# Side-chain replacements in a minibinder against RecX

The target is the regulatory protein RecX from an Oceanospirillaceae bacterium, possibly a single domain of it: MDKLSVSIDSAKQASALRYQAIGLLARREQSRSELQRKLHLRMLEKGWDVDLEHLLDELHRQGLQSDLRFSEVLIRSKANAGYGPSRLYQWGVQYGLDRELVHTQMQEQQFDWFANALKQKRKHCGLSLAVNLKERAKQARYLYQRGFAQEHIYYAIEALPDDRP

The starting design is an 83-residue minibinder: MLSDEEASAIADILLEVWRADISPEQKIETISRLLVRLLRQYGGDRSDAERILEIFLQKAKDSGGSPDAEALLRSVLEFVESA

Predicted complex (target, then binder):
């Protein structure tokens, strides 16, 4: 009988878990899915029985947790780091974000994906055009892995050194 | 500028952290980070921060007050000023 693992009452368990959540959120924005996973693991470690969905709903209601704010931060950070739309959608799936939310955030932030792909190509591959088809394919593969679409890639690969993004 | 309701809601969250069974150092760190983040979230400034902490301090005193709240106030305001 595992009475010591649940010796604190339900209200104290819920309060302790809520403090853990507040501490995580105080450090940075988190998605609901990410926060749920972390808190669930904590509940298992402590042997606690907390209504986690209710706790997460309350954190959202109070403005402490927001997938909207998390997605805005994620998308701005990753796009500025040189990633394209398909990688951003992949991160959205990883963090449990609705696809429409990710799409809306990319639209609202008004990224120029052609300019971003060109900047990323120049940063990684240099200003000069590829010297042969093998190098051109290598540049395209790199930008594809960064999440850029075919039209962004072709624009970036074919831009002359004097072209502006 | 925060509304009275927004400031009071934030103060309530800070009070919850203050009452948690954690070290004074953890209380200061968590409350400081949380206040800065929530102020940015609502577009609040230093005068809003001071108002929130005053409400927090009053609520802490009304519920059987802690003398450590004054030290917390100073530490959090220094953190906000340096941010």
């Amino acid at each position: 009988m595992d009475k010591l693992s649940v010796s604190i009452d339900s209200a104290k368990q819920a309060s302790a878990l809520r403090y853990q959540a507040i501490g995580l959120l105080a450090r940075r924005e988190q998605s609901r899915s990410e926060l749920q996973r972390k808190l669930h693991l904590r509940m298992l470690e402590k042997g606690w029985d907390v209504d986690l969905e209710h706790l997460l709903d309350e954190l959202h209601r109070q403005g402490l947790q927001s997938d909207l704010r998390f997605s805005e931060v994620l998308i701005r950070s990753k796009a500025n780091a040189g990633y394209g739309p398909s990688r951003l959608y992949q991160w959205g799936v990883q963090y449990g974000l609705d696809r429409e939310l990710v799409h809306t955030q990319m639209q609202e932030q008004q990224f120029d994906w052609f300019a971003n792909a060109l900047k990323q190509k120049r940063k990684h591959c240099g200003l000069s055009l590829a010297v042969n088809l093998k190098e051109r394919a290598k540049q395209a593969r790199y930008l594809y892995q960064r999440g850029f679409a075919q039209e962004h890639i072709y624009y970036a690969i074919e831009a002359l050194p004097d072209d502006r993004p | 500028m925060l509304s009275d309701e927004e400031a009071s809601a934030i103060a309530d969250i800070l009070l919850e952290v203050w009452r948690a069974d954690i070290s004074p150092e953890q209380k200061i760190e968590t409350i400081s980070r949380l206040l800065v983040r929530l102020l940015r979230q609502y577009g609040g400034d230093r005068s809003d921060a001071e108002r929130i902490l005053e409400i927090f301090l009053q609520k802490a005193k009304d519920s059987g007050g802690s003398p450590d709240a004054e030290a917390l106030l100073r530490s959090v305001l220094e953190f906000v000023e340096s941010a």

Every structure and every effect on binding described here comes from computation, not from experiment.

The site on RecX includes the helical residues Arg18, Tyr19, Ile22, Leu25, Ala26, Arg27, Gln62 and Arg69, along with Glu29, Gly63 and Leu64 in loops. The binder meets it with its first two helices and the loop between them. Each trial starts from the best design so far and is judged against it.

## I13V, E16A, Q26M and L34I

Binder Ile13 rests against target Leu64, Glu16 forms a salt bridge with target Arg18, Gln26 grazes target Tyr19, and Leu34 sits on target Ala26. Do I13V, E16A, Q26M and L34I make a better binder?

No, a far worse one is predicted, and it cannot be placed on RecX with confidence. Losing a charge pair while reshaping two hydrophobic contacts may be responsible, but the four effects cannot be separated.

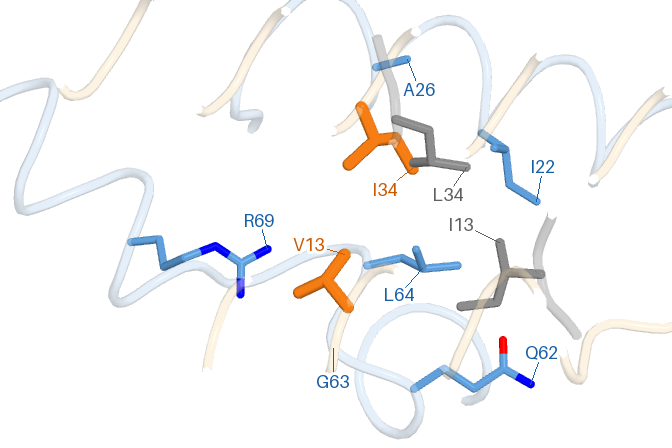
L34I and I13V near target Ile22, Ala26, Gln62 and Leu64, with old side chains in gray, new ones in orange and target residues in blue. Only one of the repeated predictions is pictured each time, with dashes for its possible hydrogen bonds; the description keeps to bonds found in a majority of the models.

## S66E

Binder Ser66 lies in a loop and has no lasting contact with RecX. Could S66E give the binder a tighter hold?

No, the modelled hold stays similar. The glutamate finds no partner either, which probably explains why it matters so little, and it is not kept.

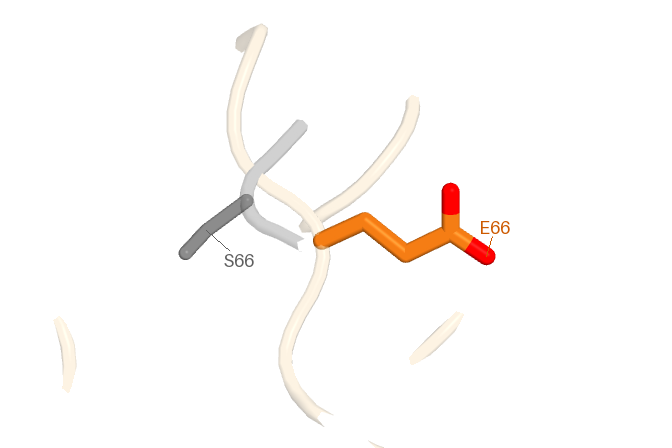
S66E, with no target residue near enough to be drawn.

## E16D

Binder Glu16, on the first helix, both lies against target Arg18 and pairs with its charge. What affinity change should we expect from E16D?

A decrease is predicted. Aspartate keeps the salt bridge but gives up the packing, which suggests that the extra methylene of glutamate is useful in its own right.

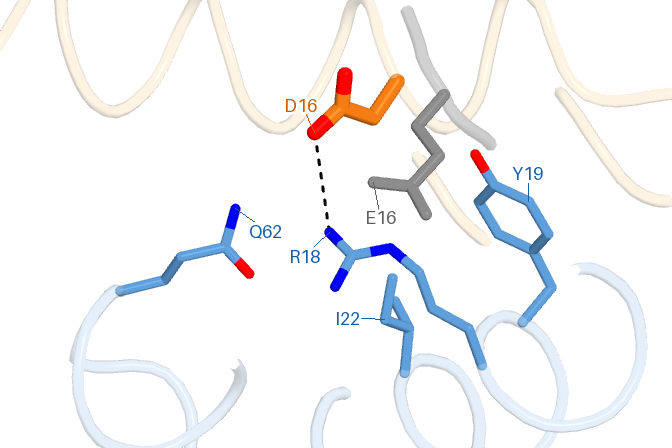
E16D beside target Arg18, Tyr19, Ile22 and Gln62.

## I13G

Binder Ile13 presents a branched hydrocarbon to target Leu64. Does removing it with I13G improve the binder?

No, the prediction is worse. Glycine only brushes target Ile22, Gln62 and Leu64. Binder Ala9, Val17 and Leu34 pick up contacts, but binder Arg37 and Gln41 lose their hydrogen bonds to the backbone of target Leu64 and Gly63. The isoleucine may therefore help seat the binder against this loop, and glycine may also weaken the helix.

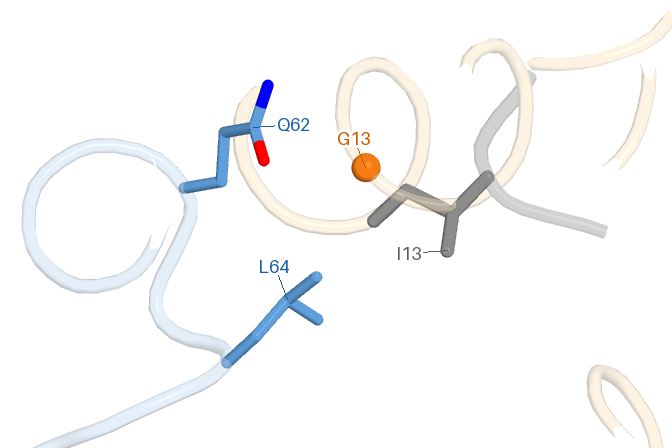
I13G next to target Gln62 and Leu64.

## R37D

Binder Arg37, on the second helix, hydrogen-bonds to the backbone of target Leu25 and Leu64 and leans on target Leu25 and Ala26. It also pairs with target Glu29, although the positive charge of target Arg69 is close by. Could R37D tighten the hold?

No, the computed hold is far looser, with no reliable placement. Aspartate probably fails because it is short, cannot donate those hydrogen bonds and would repel target Glu29.

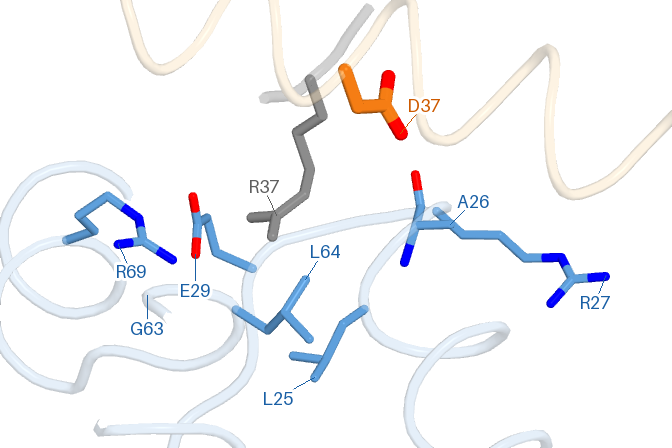
R37D laid onto the earlier pose, near target Leu25, Glu29, Leu64 and Arg69.

## I13H, Q26I, R37H and Y42L

Binder Ile13 and Arg37 both reach target Leu64, while binder Gln26 and Tyr42 lightly touch target Tyr19 and Gln62. What is the expected affinity change for I13H, Q26I, R37H and Y42L together?

A large predicted decrease, again without a trustworthy pose. Histidine plausibly supplies neither the aliphatic surface of Ile13 nor the reach and charge of Arg37, though no single replacement can be blamed.

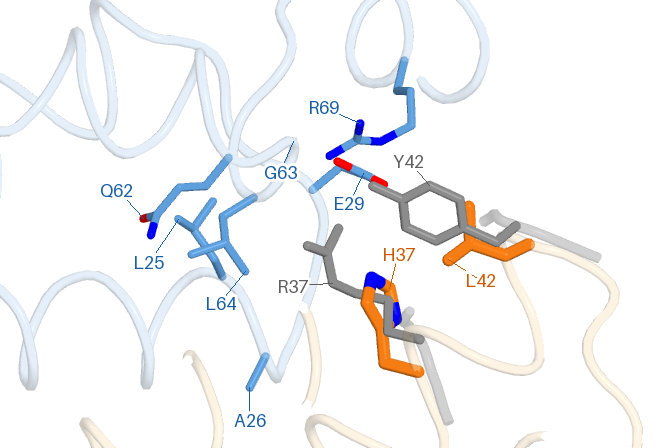
R37H and Y42L laid onto the earlier pose, near target Leu25, Glu29, Gln62 and Leu64.

## K27A, R37K, S63L and V76A

Binder Lys27, Ser63 and Val76 make no sustained contact with RecX, whereas Arg37 engages target Leu25, Ala26, Glu29 and Leu64. Do K27A, R37K, S63L and V76A make a better binder?

Yes, they are predicted to, and all four are carried forward. Lys37 retains the salt bridge to target Glu29 and the hydrogen bond to the Leu64 backbone. It lies against target Leu25 and Leu64, with Arg69 still nearby, but drops the Leu25 hydrogen bond and the Ala26 contact. These contacts do not clearly explain the gain, which could come from any of the four replacements.

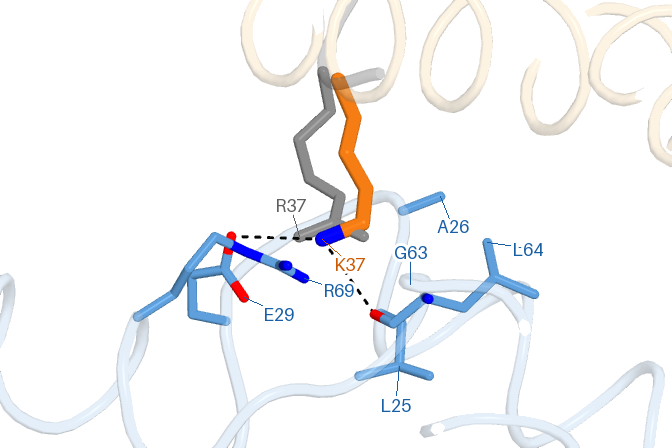
R37K among target Leu25, Ala26, Glu29, Leu64 and Arg69.

## F79E

Binder Phe79, on the fourth helix, has no regular partner on RecX. Could F79E strengthen the hold?

No, the modelled hold is looser. Glu79 does not engage the target either, yet a salt bridge that the best design so far makes between binder Glu29 and target Arg27 disappears. Perhaps the phenylalanine supports the binder's own fold, and a charge there disturbs the interface indirectly.

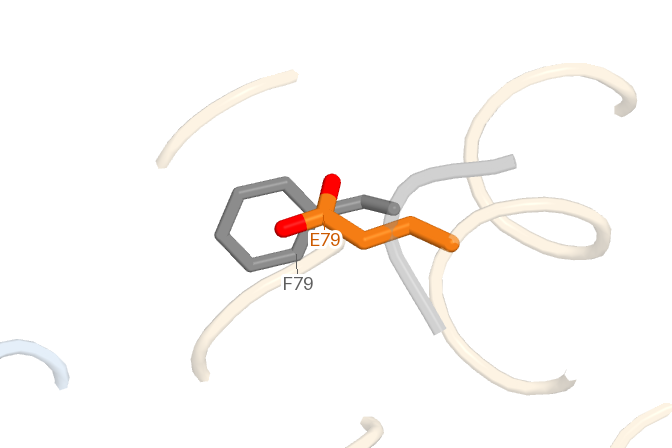
F79E, with no target residue within drawing distance.

## E16I

We return to binder Glu16 and its salt bridge with target Arg18. What should E16I do to affinity?

A large decrease is computed. Ile16 meets target Gln62 instead, and the binder shifts. New contacts form with target Tyr19, Arg28 and Gly63, but binder Glu29 loses target Arg27, Leu34 leaves target Ile22, and Gln41 loses its hydrogen bond to target Gly63. The pairing with Arg18 seems to help keep the binder in register.

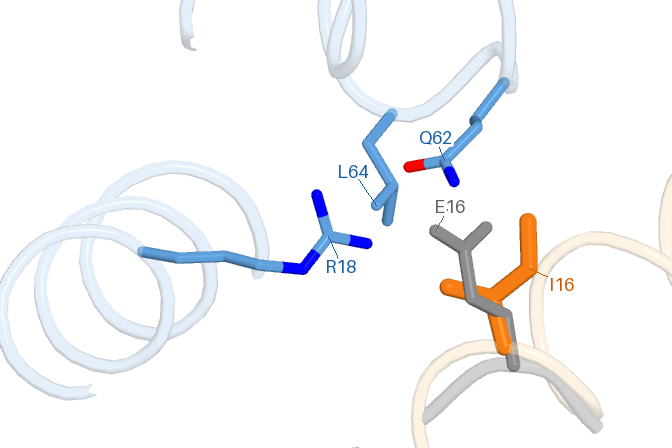
E16I, with the old binder laid onto the new pose, near target Arg18, Gln62 and Leu64.

## G43A, S47E, E50A and S75E

Binder Gly43 is in a loop, Ser47 and Glu50 are on the third helix, and Ser75 is on the fourth. None consistently touches RecX. Do G43A, S47E, E50A and S75E improve the binder?

No, it is predicted to be about the same, and the set is left behind. The new side chains also stay out of the interface, which likely accounts for the result.

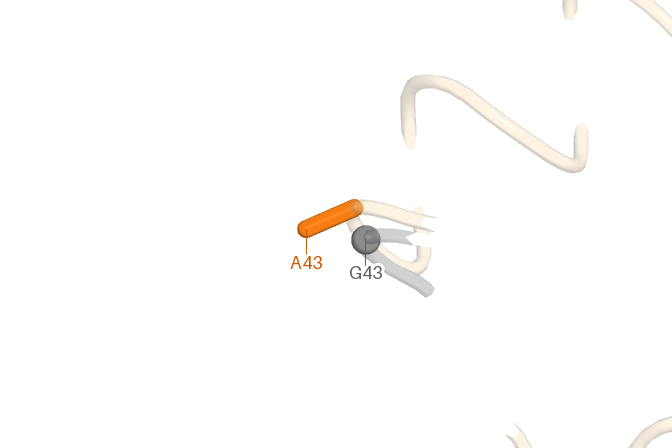
G43A, with no target residue close enough to show.

## E29R

Binder Glu29, on the second helix, pairs with target Arg27. Could E29R give a firmer hold?

No, the predicted hold loosens. Arg29 has no stable contact with the target. Reversing the charge removes the salt bridge and may add repulsion from target Arg27.

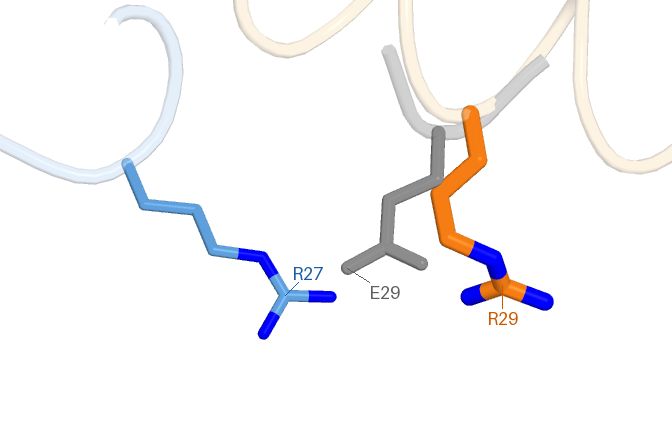
Binder E29R beside target Arg27.

## E16V, E29Y, L34Y and Q41E

Binder Glu16 and Glu29 pair with target Arg18 and Arg27. Binder Leu34 covers target Ile22 and Ala26, and Gln41 hydrogen-bonds to target Arg69 and the Gly63 backbone. What affinity change do we expect from E16V, E29Y, L34Y and Q41E?

A steep computed decrease, with no dependable pose. Removing both acids that meet Arg18 and Arg27 is a plausible cause, although a bulky Tyr34 or the loss of the Gln41 amide could contribute.

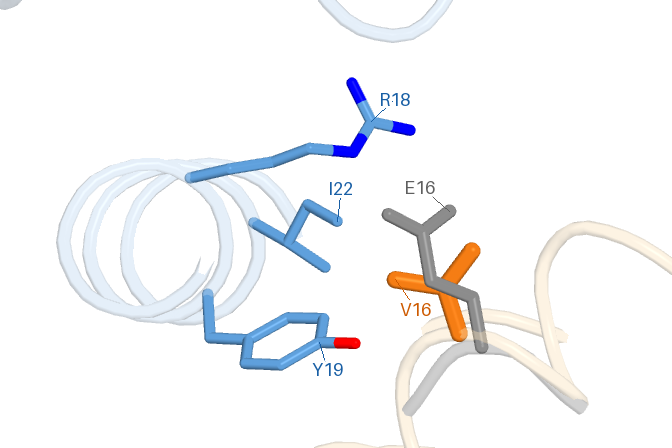
E16V laid onto the earlier pose, near target Arg18, Tyr19 and Ile22.

## L38F

In the best design so far, binder Leu38 on the second helix only just reaches target Leu64. Does L38F make a better binder?

Yes, by prediction it does, and the replacement is carried forward. Phe38 settles against target Leu64, so the larger ring probably fills hydrophobic space that leucine leaves open.

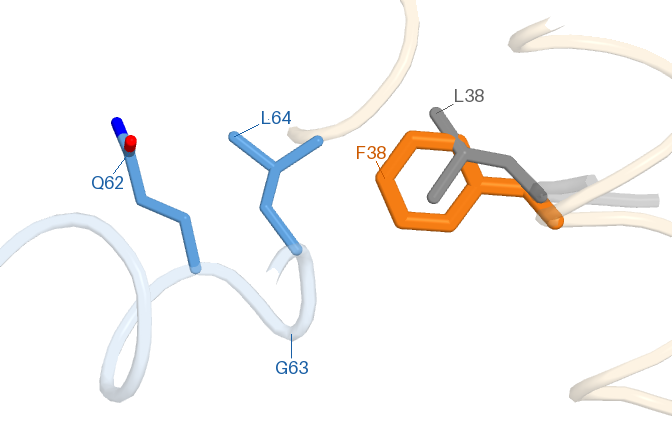
L38F by target Gln62, Gly63 and Leu64.

## E16M

Binder Glu16 still offers target Arg18 both packing and an opposite charge. Could E16M tighten the hold?

No, the modelled hold is much looser. Methionine lies against Arg18 but cannot form the salt bridge. Taken with the milder loss for aspartate and the large one for isoleucine, this suggests that charge matters most here and reach comes second.

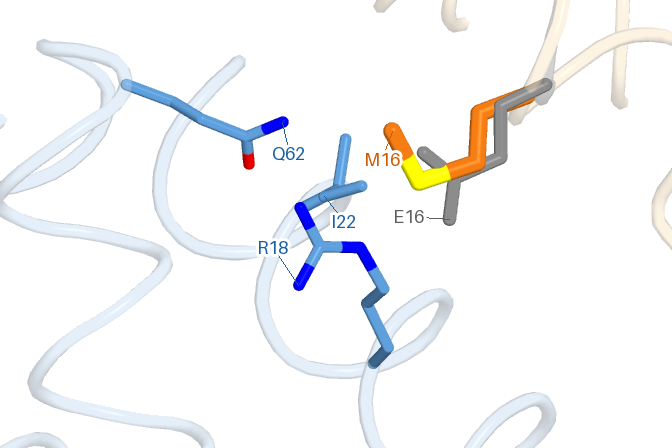
E16M near target Arg18, Ile22 and Gln62.

## I13E, L34F, F38L and Q41R

Binder Ile13 now contacts target Gln62 and Leu64, Leu34 meets target Ile22 and Ala26, Phe38 rests on target Leu64, and Gln41 bonds to target Gly63 and Arg69. What is the expected affinity change for I13E, L34F, F38L and Q41R?

A large decrease is predicted, and the binder adopts a different pose. Its Glu13 pairs with target Arg136, which Leu38 also touches, while Phe34 meets target Tyr154 and Arg41 pairs with target Glu158. Together the replacements presumably spoil the original fit, and the new salt bridges do not compensate.

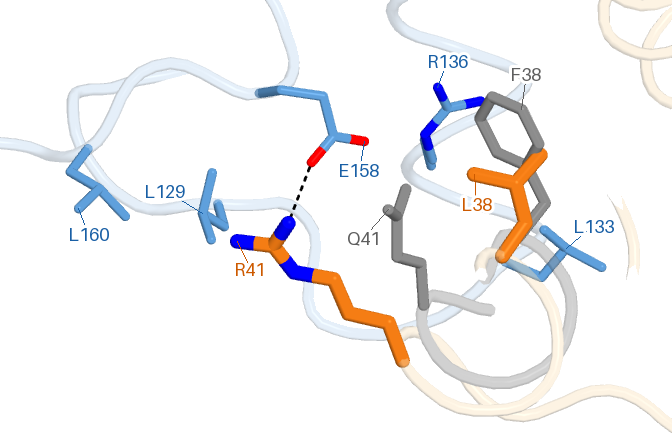
Q41R and F38L, with the old binder laid onto the new pose, near target Leu133, Arg136 and Glu158.

## Q26D

Binder Gln26, on the second helix, skims target Tyr19. Does Q26D improve the binder?

No, the prediction is essentially unchanged, and glutamine stays. Aspartate touches Tyr19 just as lightly, so this contact probably contributes little.

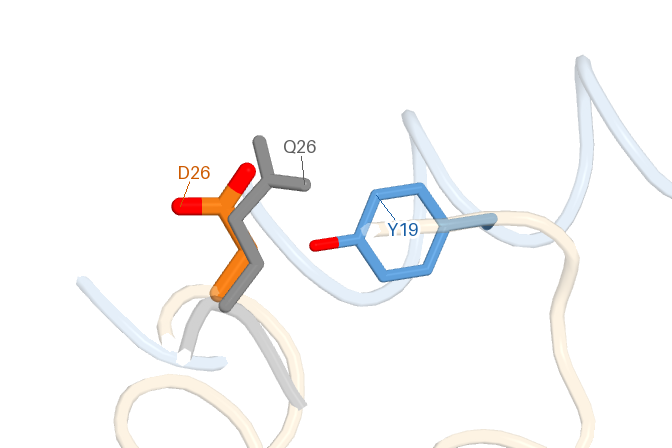
Q26D beside target Tyr19.

## What RecX wants from a binder

The best design overall carries K27A, R37K, L38F, S63L and V76A, and is predicted to bind far better than the start: MLSDEEASAIADILLEVWRADISPEQAIETISRLLVKFLRQYGGDRSDAERILEIFLQKAKDLGGSPDAEALLRSALEFVESA

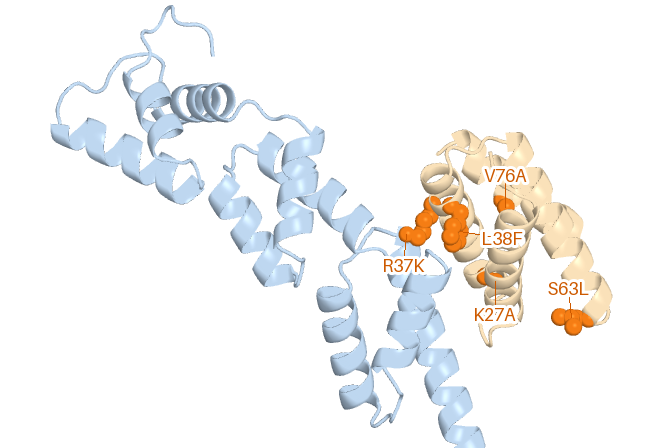
The whole final complex, with the target in pale blue, the binder in pale orange and the side chains that differ from the start as orange spheres.

The predictions favor glutamates at binder positions 16 and 29, facing target Arg18 and Arg27. Around target Leu64 they favor substantial hydrophobic side chains, with isoleucine at binder position 13 and phenylalanine at 38, the only replacement that gives a gain when tried alone. Binder position 37 appears to need a long, positive side chain, lysine or arginine, that reaches target Glu29 and the Leu64 backbone.

The favored design also keeps binder Leu34 against target Ile22 and Ala26, and Gln41 bonded to target Gly63 and Arg69, though neither is tested alone. Binder Ile22 and Thr30 meet target Tyr19, and binder Arg33 lies on target Ala26 and Arg27, but these three are never varied.

The predictions argue against shortening or neutralizing binder Glu16, reversing the charge at 29 or 37, and stripping away the side chain at 13. Some positions outside the interface tolerate change, but a charge in place of binder Phe79 is best avoided, since a residue that makes no steady contact with RecX may still support those that do.